The target is an LRRNT domain-containing protein from jawed vertebrates, or possibly one domain of it. Its site lies toward the C-terminal end of the sequence, where a helical segment and neighboring loops present a largely nonpolar surface. The binder is a nanobody. All structures and binding effects described here are computed, and none has been measured.

Target sequence: HTETFEDLSVSETSETSVSTSGDIEVPEVTLLPDADEGMPTCLLCTCLGGSVYCDDLKLDSVPPLPKDTTHFYARYNRITKINKSDFAFMNKLKRIDLTGNEIRTIDDKAFLGLPELEELVIRENHISQLPALPETMTLIDASNNNIGSKGIHKEAFKDMTSLLYLYLTDNYIDYIPVPLPDSLRSLHLQRNNIQMMHEDTFCNLKDFNYIRNALEDIRLDSNPINLSKTPQAYICLPRIPIGELI

Starting nanobody: QVQLVESGGGLVQPGGSLRLSCVASGFTYSPYIYYLMGWFRQAPGKEREGLSRIFSGADGTTSYSDSVKGRFTISRDNAKNTVYLQMNSLKPEDTAVYYCARHDGDLRTRITSDYWGQGTQVTVSS

In silico complex, binder last:
């Protein structure tokens, strides 16, 4: 017994805005061995029927979530990184919204283990790499980030047979990511650096009958591309993209 | 009243040739409308098959399905508003009703329209 000092102000170590992930052990006083470790978060955040609302709380990191969380919102905080442990074992998580944080890095596979994840909103961050995401996705919004075409894996969306909405507005993308899944309904790429389209960007060169019946909402405005120069790219579309002409 | 009218079908022996014509009328020119013309066919009991197409632009880009590449040639005469399909080395499996089709896209409204002719019968048999 050497510490003569438990000194210093216990209070500084009790900052709630600092999260200790990974080794969060409830030391000794555990009333139940199976206690849900995310329930204290509901004292800081508003928890309603599986939804957890942590908006505008100056959070530095993702707080521990109740195991039954289905919808997580932490908009307009100060989160800088997504660790792979932040969503570990969240088997019911369907929607994550991290709009308006300071995220620069996301651990590889942080989202891949989420069996029910459908919607990810990470707009208004500082991400240069779109994270690897599960095949269950229906909506991805990574608008207002620093994503260039190198930040999107080859074939990133190929196996997402349920993907409906892909929003990548206000990034540094210089070509439309391909292949795009047949399920897609909306593609937003406004304010990027796209200069051209190829005839197989949307269409199938080997099948003249191929039609993207659902894809009615393509936004390419404010890109350095002249849509009148590439009409062969639109022949399989139900509606011609919005963008610059002549 | 927009209209596509095919002609030039008929009976021909295997290895023979036919030239189909498709005359387009009633379409209004606009610098904001692109279009393509193409040929399709439908044999009894089969789905309609796209064969070739040609774009309206000055370059006149063409494309062909694998089933007819090298044997069929699409061309156009803009002064006559006519698109042709030259069919060479005809085989019995080329027997079908051949349709002319046009696809318009209006770059300002973003609306597309499809137009079809009535079809012309081509029969390849000895």
């Amino acid at each position: 017994h050497t510490e003569t000092f438990e000194d210093l102000s216990v209070s500084e170590t009790s900052e709630t805005s600092v999260s200790t992930s990974g080794d969060i052990e409830v030391p000794e006083v555990t009333l139940l061995p199976d206690a849900d470790e995310g329930m204290p978060t509901c004292l800081l955040c508003t928890c309603l029927g599986g939804s957890v609302y942590c908006d505008d709380l100056k959070l530095d990191s993702v707080p521990p979530l109740p195991k039954d969380t289905t919808h997580f919102y932490a908009r307009y905080n100060r989160i800088t990184k997504i660790n792979k442990s932040d969503f570990a074992f969240m088997n019911k998580l369907k929607r994550i919204d991290l709009t308006g944080n300071e995220i620069r890095t996301i651990d590889d596979k942080a989202f891949l283990g989420l069996p029910e994840l459908e919607e990810l909103v990470i707009r208004e961050n500082h991400i240069s790499q779109l994270p690897a995401l599960p095949e269950t996705m229906t909506l991805i919004d990574a608008s207002n980030n620093n994503i260039g075409s190198k930040g999107i894996h080859k074939e990133a969306f190929k196996d997402m047979t349920s993907l409906l909405y892909l929003y990548l507005t206000d990034n540094y993308i210089d070509y439309i990511p391909v292949p795009l899944p047949d399920s897609l309904r909306s593609l937003h790429l406004q304010r990027n650096n796209i200069q051209m389209m190829h005839e197989d960007t949307f269409c199938n060169l080997k099948d003249f009958n191929y039609i993207r019946n659902a894809l009615e909402d393509i936004r390419l405005d404010s890109n350095p591309i002249n849509l009148s120069k590439t009409p062969q790219a639109y022949i399989c579309l139900p509606r011609i993209p919005i963008g610059e002409l002549i | 009243q927009v209209q596509l009218v095919e002609s030039g079908g008929g009976l021909v022996q295997p290895g023979g040739s036919l030239r189909l014509s498709c005359v387009a009328s009633g379409f209004t020119y606009s610098p904001y409308i692109y279009y393509l013309m193409g040929w399709f066919r439908q044999a009894p009991g089969k789905e309609r098959e796209g064969l070739s197409r040609i774009f309206s632009g000055a370059d006149g880009t063409t494309s062909y399905s694998d089933s007819v590449k090298g044997r069929f040639t699409i061309s156009r005469d803009n002064a006559k508003n006519t698109v042709y399909l030259q069919m060479n080395s005809l085989k019995p499996e080329d027997t079908a009703v051949y349709y002319c089709a046009r696809h318009d896209g209006d770059l300002r409204t973003r609306i597309t329209s499809d137009y079809w002719g009535q079809g012309t019968q081509v029969t390849v048999s000895s």

Numbering runs sequentially along each chain and follows no antibody scheme; every residue above 200 belongs to the target. At the start, binder residues Y34 and L36 of CDR1 and R53 and F55 of CDR2 gather around target residues F208, P231, Q232, I235 and I240. In CDR3, L107, R110 and T112 all touch I240, while framework R48 makes a backbone hydrogen bond to N209.

The first mutant, G105L, changes a CDR3 glycine that only grazes the target's I240. It is predicted to improve binding and becomes the incumbent, the best design so far and the parent of the next mutant. The leucine rests against P231 and I235, although binder Y34 loses contact with I240. The added side chain probably buries nonpolar surface that glycine leaves uncovered.

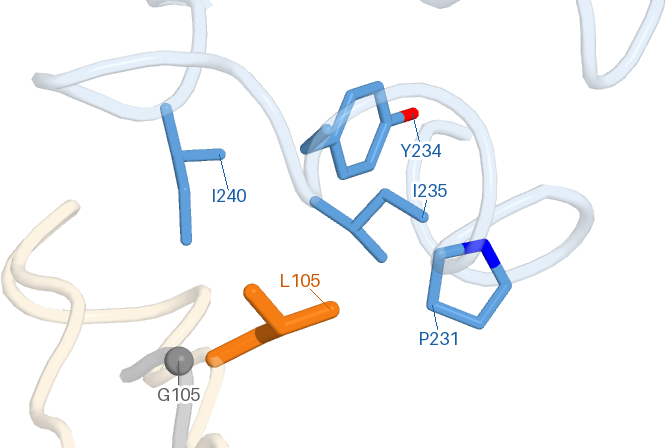
G105L beside target P231, Y234, I235 and I240, with the old residue in gray, the new in orange and the target in blue. Each close-up shows one of several predicted models, with close polar atoms joined by dashes; the text follows the consensus of the predictions, so the two can differ.

L107Y replaces a CDR3 leucine that touches S228, Y234, I240 and L245. Binding is expected to increase relative to the incumbent, and the mutation is carried forward. Tyrosine keeps the same partners, and its broad ring may cover them more fully. The neighbors also adjust: L105 now reaches Y234 and I240, F55 shifts from P231 toward I235, and T112 leaves I240.

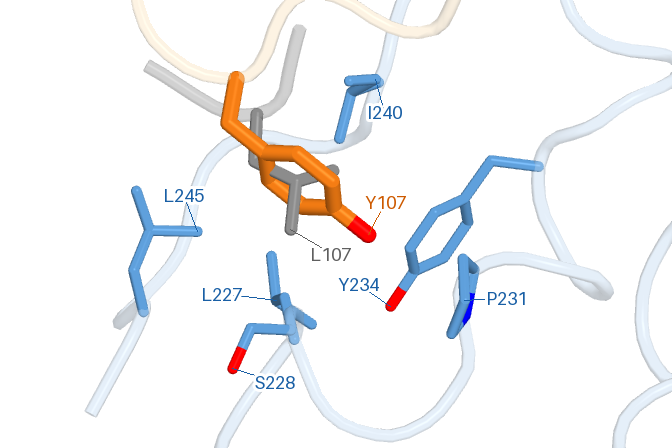
L107Y among target S228, Y234, I240 and L245.

In Y34W/R53Y/Y107S/T112E, the outgoing Y34 touches P231, R53 touches F208, Y107 occupies the patch just described, and T112 hydrogen-bonds to the backbone of L237 and P238. Should these mutations be made, recognition is predicted to deteriorate sharply, so the incumbent stands. No reliable binding geometry emerges. Serine removes a ring, and glutamate is poorly suited to facing backbone carbonyls, but neither can be singled out as the cause.

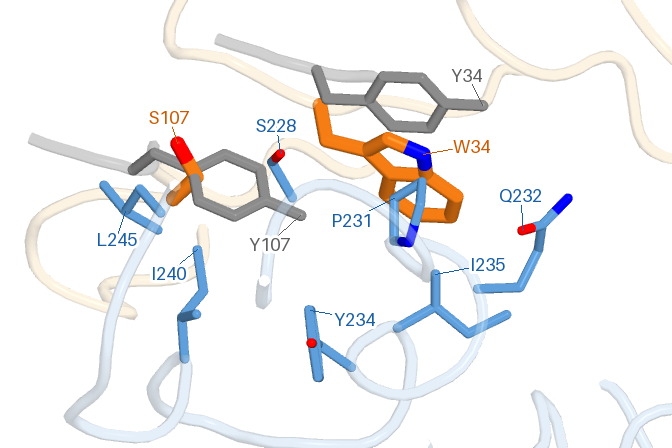
Y107S and Y34W laid onto the incumbent's pose, near target P231, Y234, I240 and L245.

R53L/H103F/Y107V/T112V revisits three of those positions and adds CDR3 residue H103, which lies against I235 and hydrogen-bonds to its backbone. The combination severely compromises predicted affinity and is discarded. The mutant cannot be placed on the target with confidence. Phenylalanine and valine have no side-chain hydrogen-bond donors, so extra nonpolar character may come at the cost of specific polar contacts.

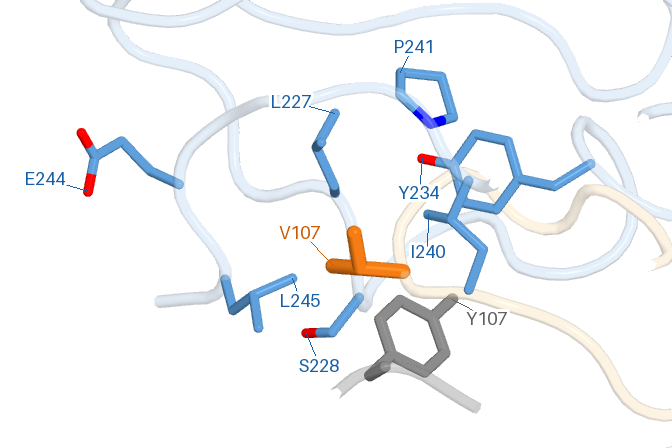
Y107V laid onto the incumbent's pose, near target S228, Y234, I240 and L245.

A58P/H103R/R110G/T112V alters H103 and T112 along with A58, which has no steady partner, and R110, which hydrogen-bonds to the I240 backbone and touches I242. The set weakens modelled binding and is not kept. R103 preserves the histidine's contacts, and P58 stays free of the target. G110 retains the main-chain bond to I240 but loses the side-chain bond and the I242 contact. V112 touches P238 and R239 without threonine's hydrogen bonds. These losses plausibly outweigh a new backbone hydrogen bond from binder T109 to R239.

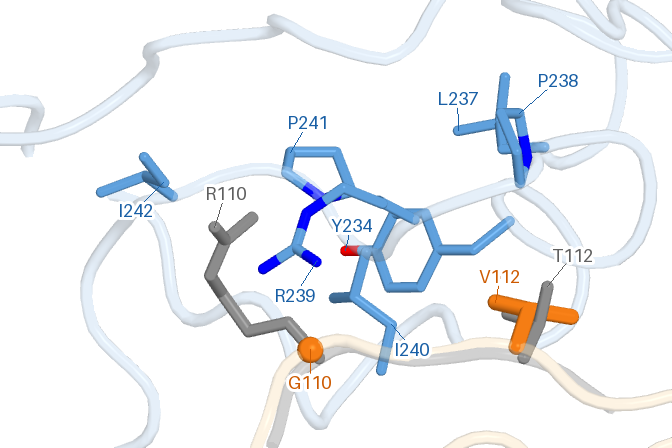
T112V and R110G along the target stretch from L237 to I242.

Y34I/H103R/Y107L/R110G changes the residues facing P231, I235, the patch around Y234, and the I240 backbone, respectively. Binding is expected to fall far below that of the incumbent, which is retained. The complex is too uncertain to assign contacts. Returning position 107 to leucine undoes an earlier gain, and removing the R110 side chain may compound the loss.

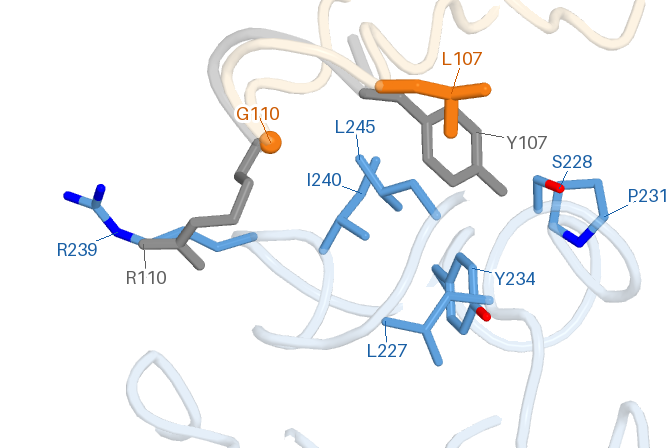
Y107L and R110G near target S228, Y234, R239, I240 and L245.

In L36I/T61V/L105D/Y107F, L36 touches I235, T61 of CDR2 only brushes Q232, and L105 and Y107 share Y234 and I240. With these substitutions, recognition is predicted to deteriorate greatly, and none is adopted. No dependable pose is found. Aspartate at 105 is a reasonable suspect, since burying a charge among nonpolar side chains is costly, but the other mutations may contribute.

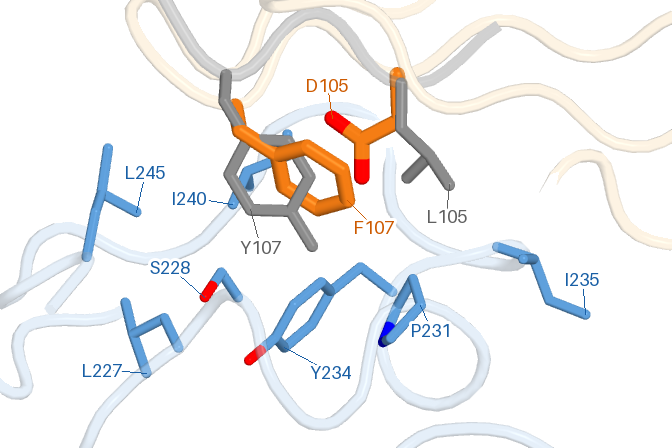
Y107F and L105D laid onto the incumbent's pose, near target P231, Y234, I235 and I240.

S113T adds a methyl group to a CDR3 serine with no persistent target contact. The mutation leaves predicted affinity about the same, and serine stays. Threonine finds no steady partner either, which probably explains the indifference.

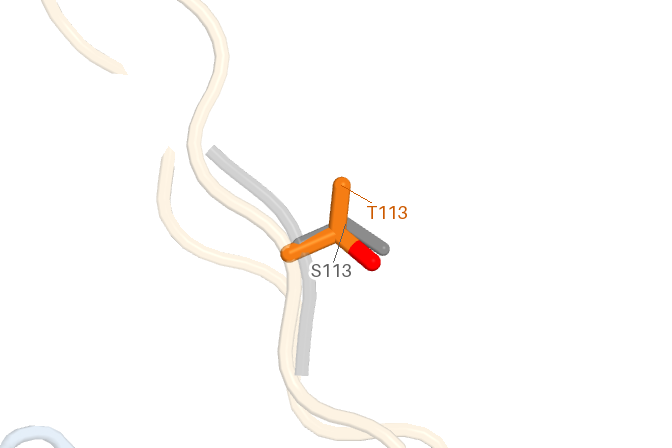
S113T, with no target residue close enough to be drawn.

L105Y/Y107L/R110E/T112V replaces both CDR3 side chains that cover Y234 and both that bond to the target backbone between L237 and I240. It greatly weakens computed binding and is set aside. Without a trustworthy structure, the reason is conjectural: tyrosine may crowd position 105, while glutamate and valine cannot donate the side-chain hydrogen bonds that arginine and threonine can.

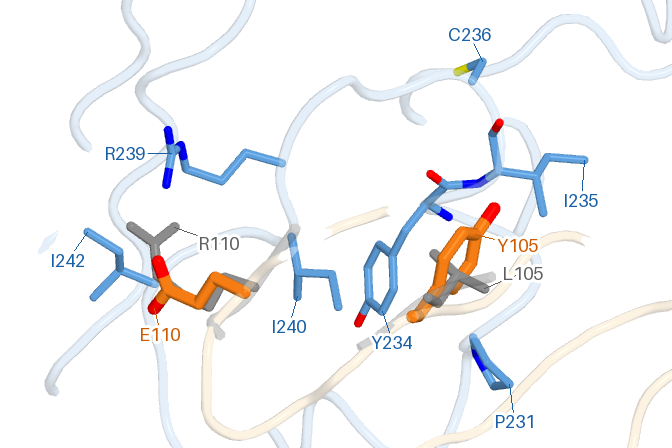
R110E and L105Y near target P231, I235, R239, I240 and I242.

Y34F/F55M/L105H/Y107L alters residues facing the target helix: Y34 at P231, F55 at Q232 and I235, and L105 and Y107 around Y234. Binding is expected to decrease steeply, leaving the incumbent in place. The mutant has no well-defined position on the target. Each exchange looks moderate, but a more polar residue at 105 and a smaller one at 107 may together loosen the nonpolar cluster.

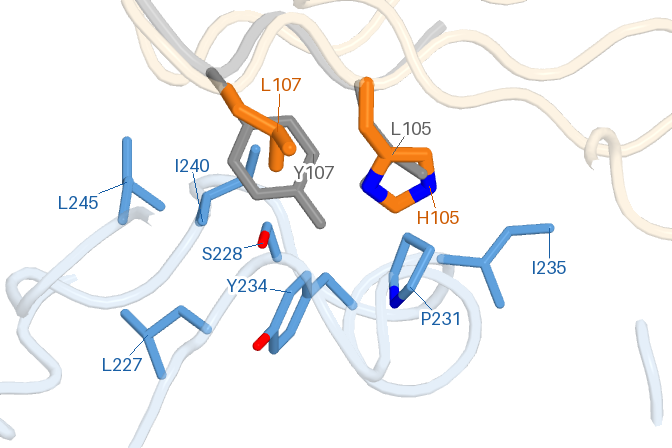
L105H and Y107L near target P231, Y234, I235, I240 and L245.

L36F/L105I/D106V/Y107F changes the same CDR3 pair, the intervening D106, which skims I240, and L36 beside I235. Should this set be introduced, modelled recognition will deteriorate severely, so it is rejected. F36 still touches I235, V106 remains marginal, F107 adds P231 to the tyrosine's partners, and R110 gains L245. I105, however, keeps only P231 and I240. Its branching close to the backbone may prevent it from reaching Y234 and I235, though the missing hydroxyl at 107 or the added bulk at 36 could also matter.

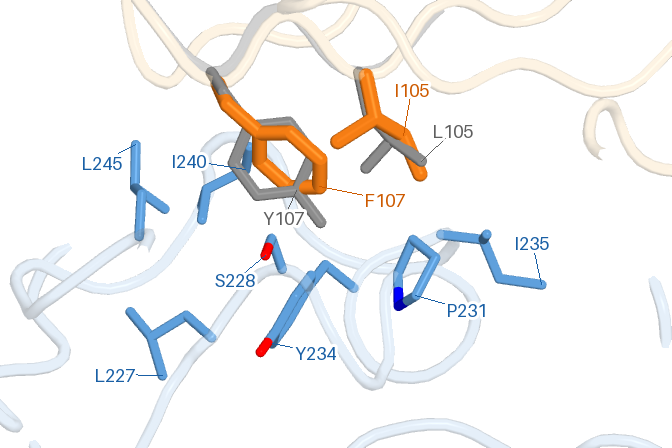
Y107F and L105I among target S228, P231, Y234, I235 and I240.

L36A/H103R/D106N/D114A changes two neighbors of I235, L36 and H103, and two CDR3 aspartates, the marginal D106 and the uninvolved D114. The combination boosts predicted affinity, and all four mutations enter the incumbent. A36 and R103 both touch I235, R103 keeps the bond to its backbone, and framework R48 gains another hydrogen bond to N209. N106 and A114 remain peripheral. Such similar contacts explain little. Alanine may make room for arginine, or the loss of negative charge may help, but no single mutation can take the credit.

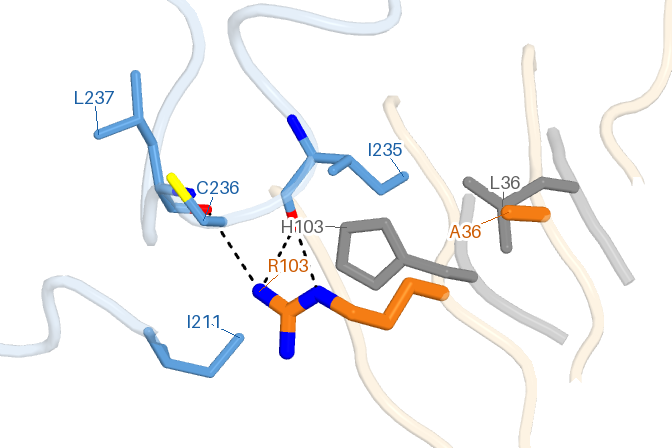
H103R and L36A near target I211, I235, C236 and L237.

R103Y exchanges the arginine that touches I235 and bonds to its backbone for an aromatic residue. It is predicted to weaken binding drastically, and arginine is retained. No credible complex results. Here the effect belongs to one position, and a likely reading is that the rigid ring cannot fit where a flexible chain can.

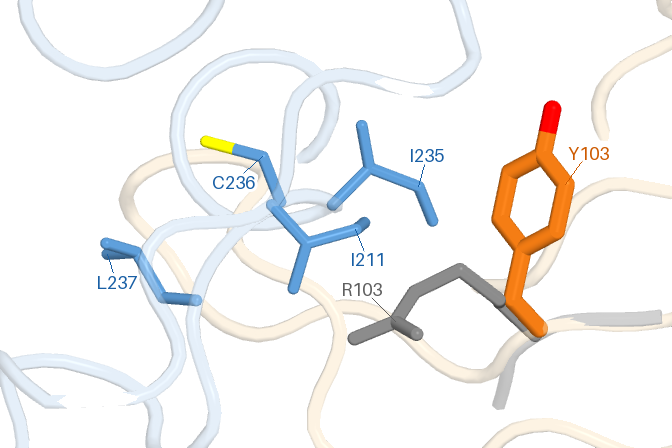
R103Y laid onto the incumbent's pose, near target I211, I235, C236 and L237.

R108L removes a CDR3 charge that has no lasting contact with the target. Binding is expected to stay roughly level with the incumbent, which is unchanged. Leucine likewise engages nothing steadily, suggesting that this side chain contributes little despite sitting next to Y107.

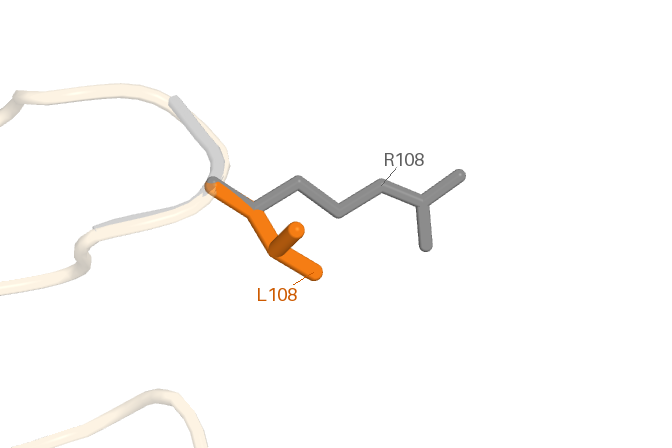
R108L, with no target residue within drawing distance.

R103S puts a short polar residue in place of the arginine at I235. Should it be made, recognition is predicted to deteriorate, so it is not carried forward. Serine still touches I235 but makes no bond to its backbone. Binder R53 gains contact with I235, while A36 loses it and L105 loses I240. Either the missing hydrogen bond or looser packing could be responsible.

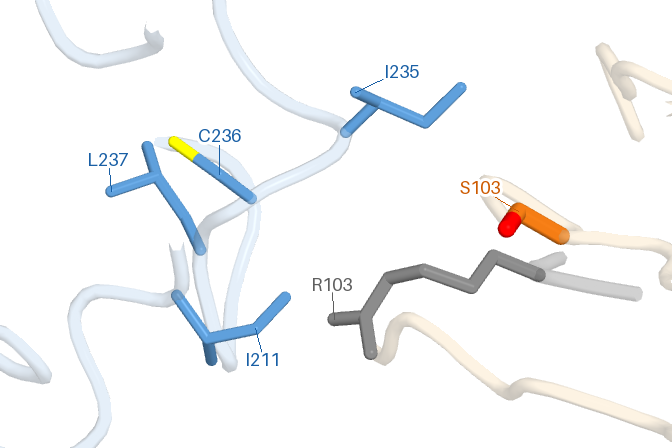
R103S near target I211, I235, C236 and L237.

R103I replaces the same arginine, with its packing and hydrogen bond at I235, by a branched hydrocarbon. The mutation essentially spares predicted affinity, and the incumbent stays. Isoleucine touches I235 without the hydrogen bond; R53 also meets I235, while A36 and F55 lose contact with it. The bond thus appears dispensable if the space is suitably filled, with serine perhaps too small and tyrosine too bulky.

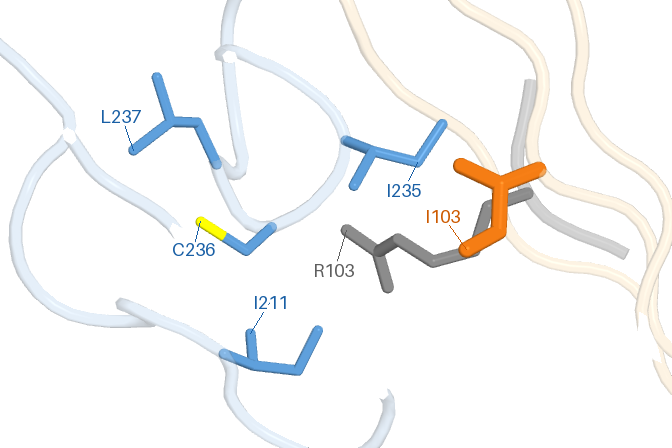
R103I near target I211, I235, C236 and L237.

F55Y adds a hydroxyl to the CDR2 ring lying against Q232 and I235. It has no appreciable effect on computed binding, and phenylalanine is kept. Tyrosine holds Q232 but gives up I235, a loss perhaps cushioned by the other binder residues around that side chain.

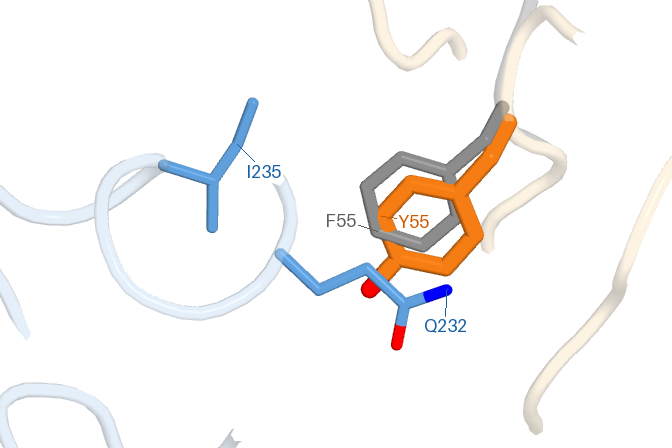
F55Y beside target Q232 and I235.

The best design overall is therefore L36A/H103R/G105L/D106N/L107Y/D114A. It is predicted to bind far better than the starting nanobody, and its interface is modelled with confidence.

Final nanobody: QVQLVESGGGLVQPGGSLRLSCVASGFTYSPYIYYAMGWFRQAPGKEREGLSRIFSGADGTTSYSDSVKGRFTISRDNAKNTVYLQMNSLKPEDTAVYYCARRDLNYRTRITSAYWGQGTQVTVSS

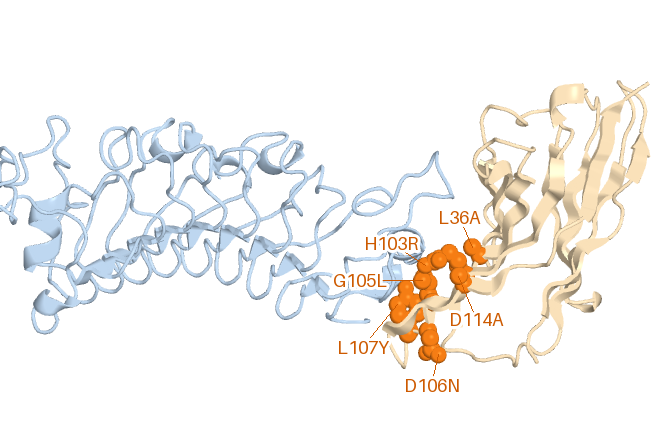
The final complex, with the target in pale blue, the binder in pale orange and side chains that differ from the start as orange spheres.

Against this target, the predictions favor a CDR3 that covers the nonpolar surface of P231, Y234, I235, I240 and L245. Leucine at binder position 105 and tyrosine at 107 have the clearest support, because each helps as a single mutation. Beside them, R110 and T112 hydrogen-bond to the backbone of the target loop. Every mutant that replaces any of these four residues fares worse, although always in company with other changes. Position 103 does best with a side chain that fits against I235, and arginine and isoleucine serve about equally. A36, N106 and A114 are favored only as a group with R103.

Around this center, binder Y34 and F55 rest on the target helix, while F40, R48, R53 and S63 engage the loop bearing F208 and N209. F55Y, R108L and S113T are tolerated without predicted gain. The predictions argue against tyrosine or serine at 103 and, less directly, against charge or altered shape at 105, a smaller residue at 107, and the loss of side-chain hydrogen-bond donors at 110 and 112.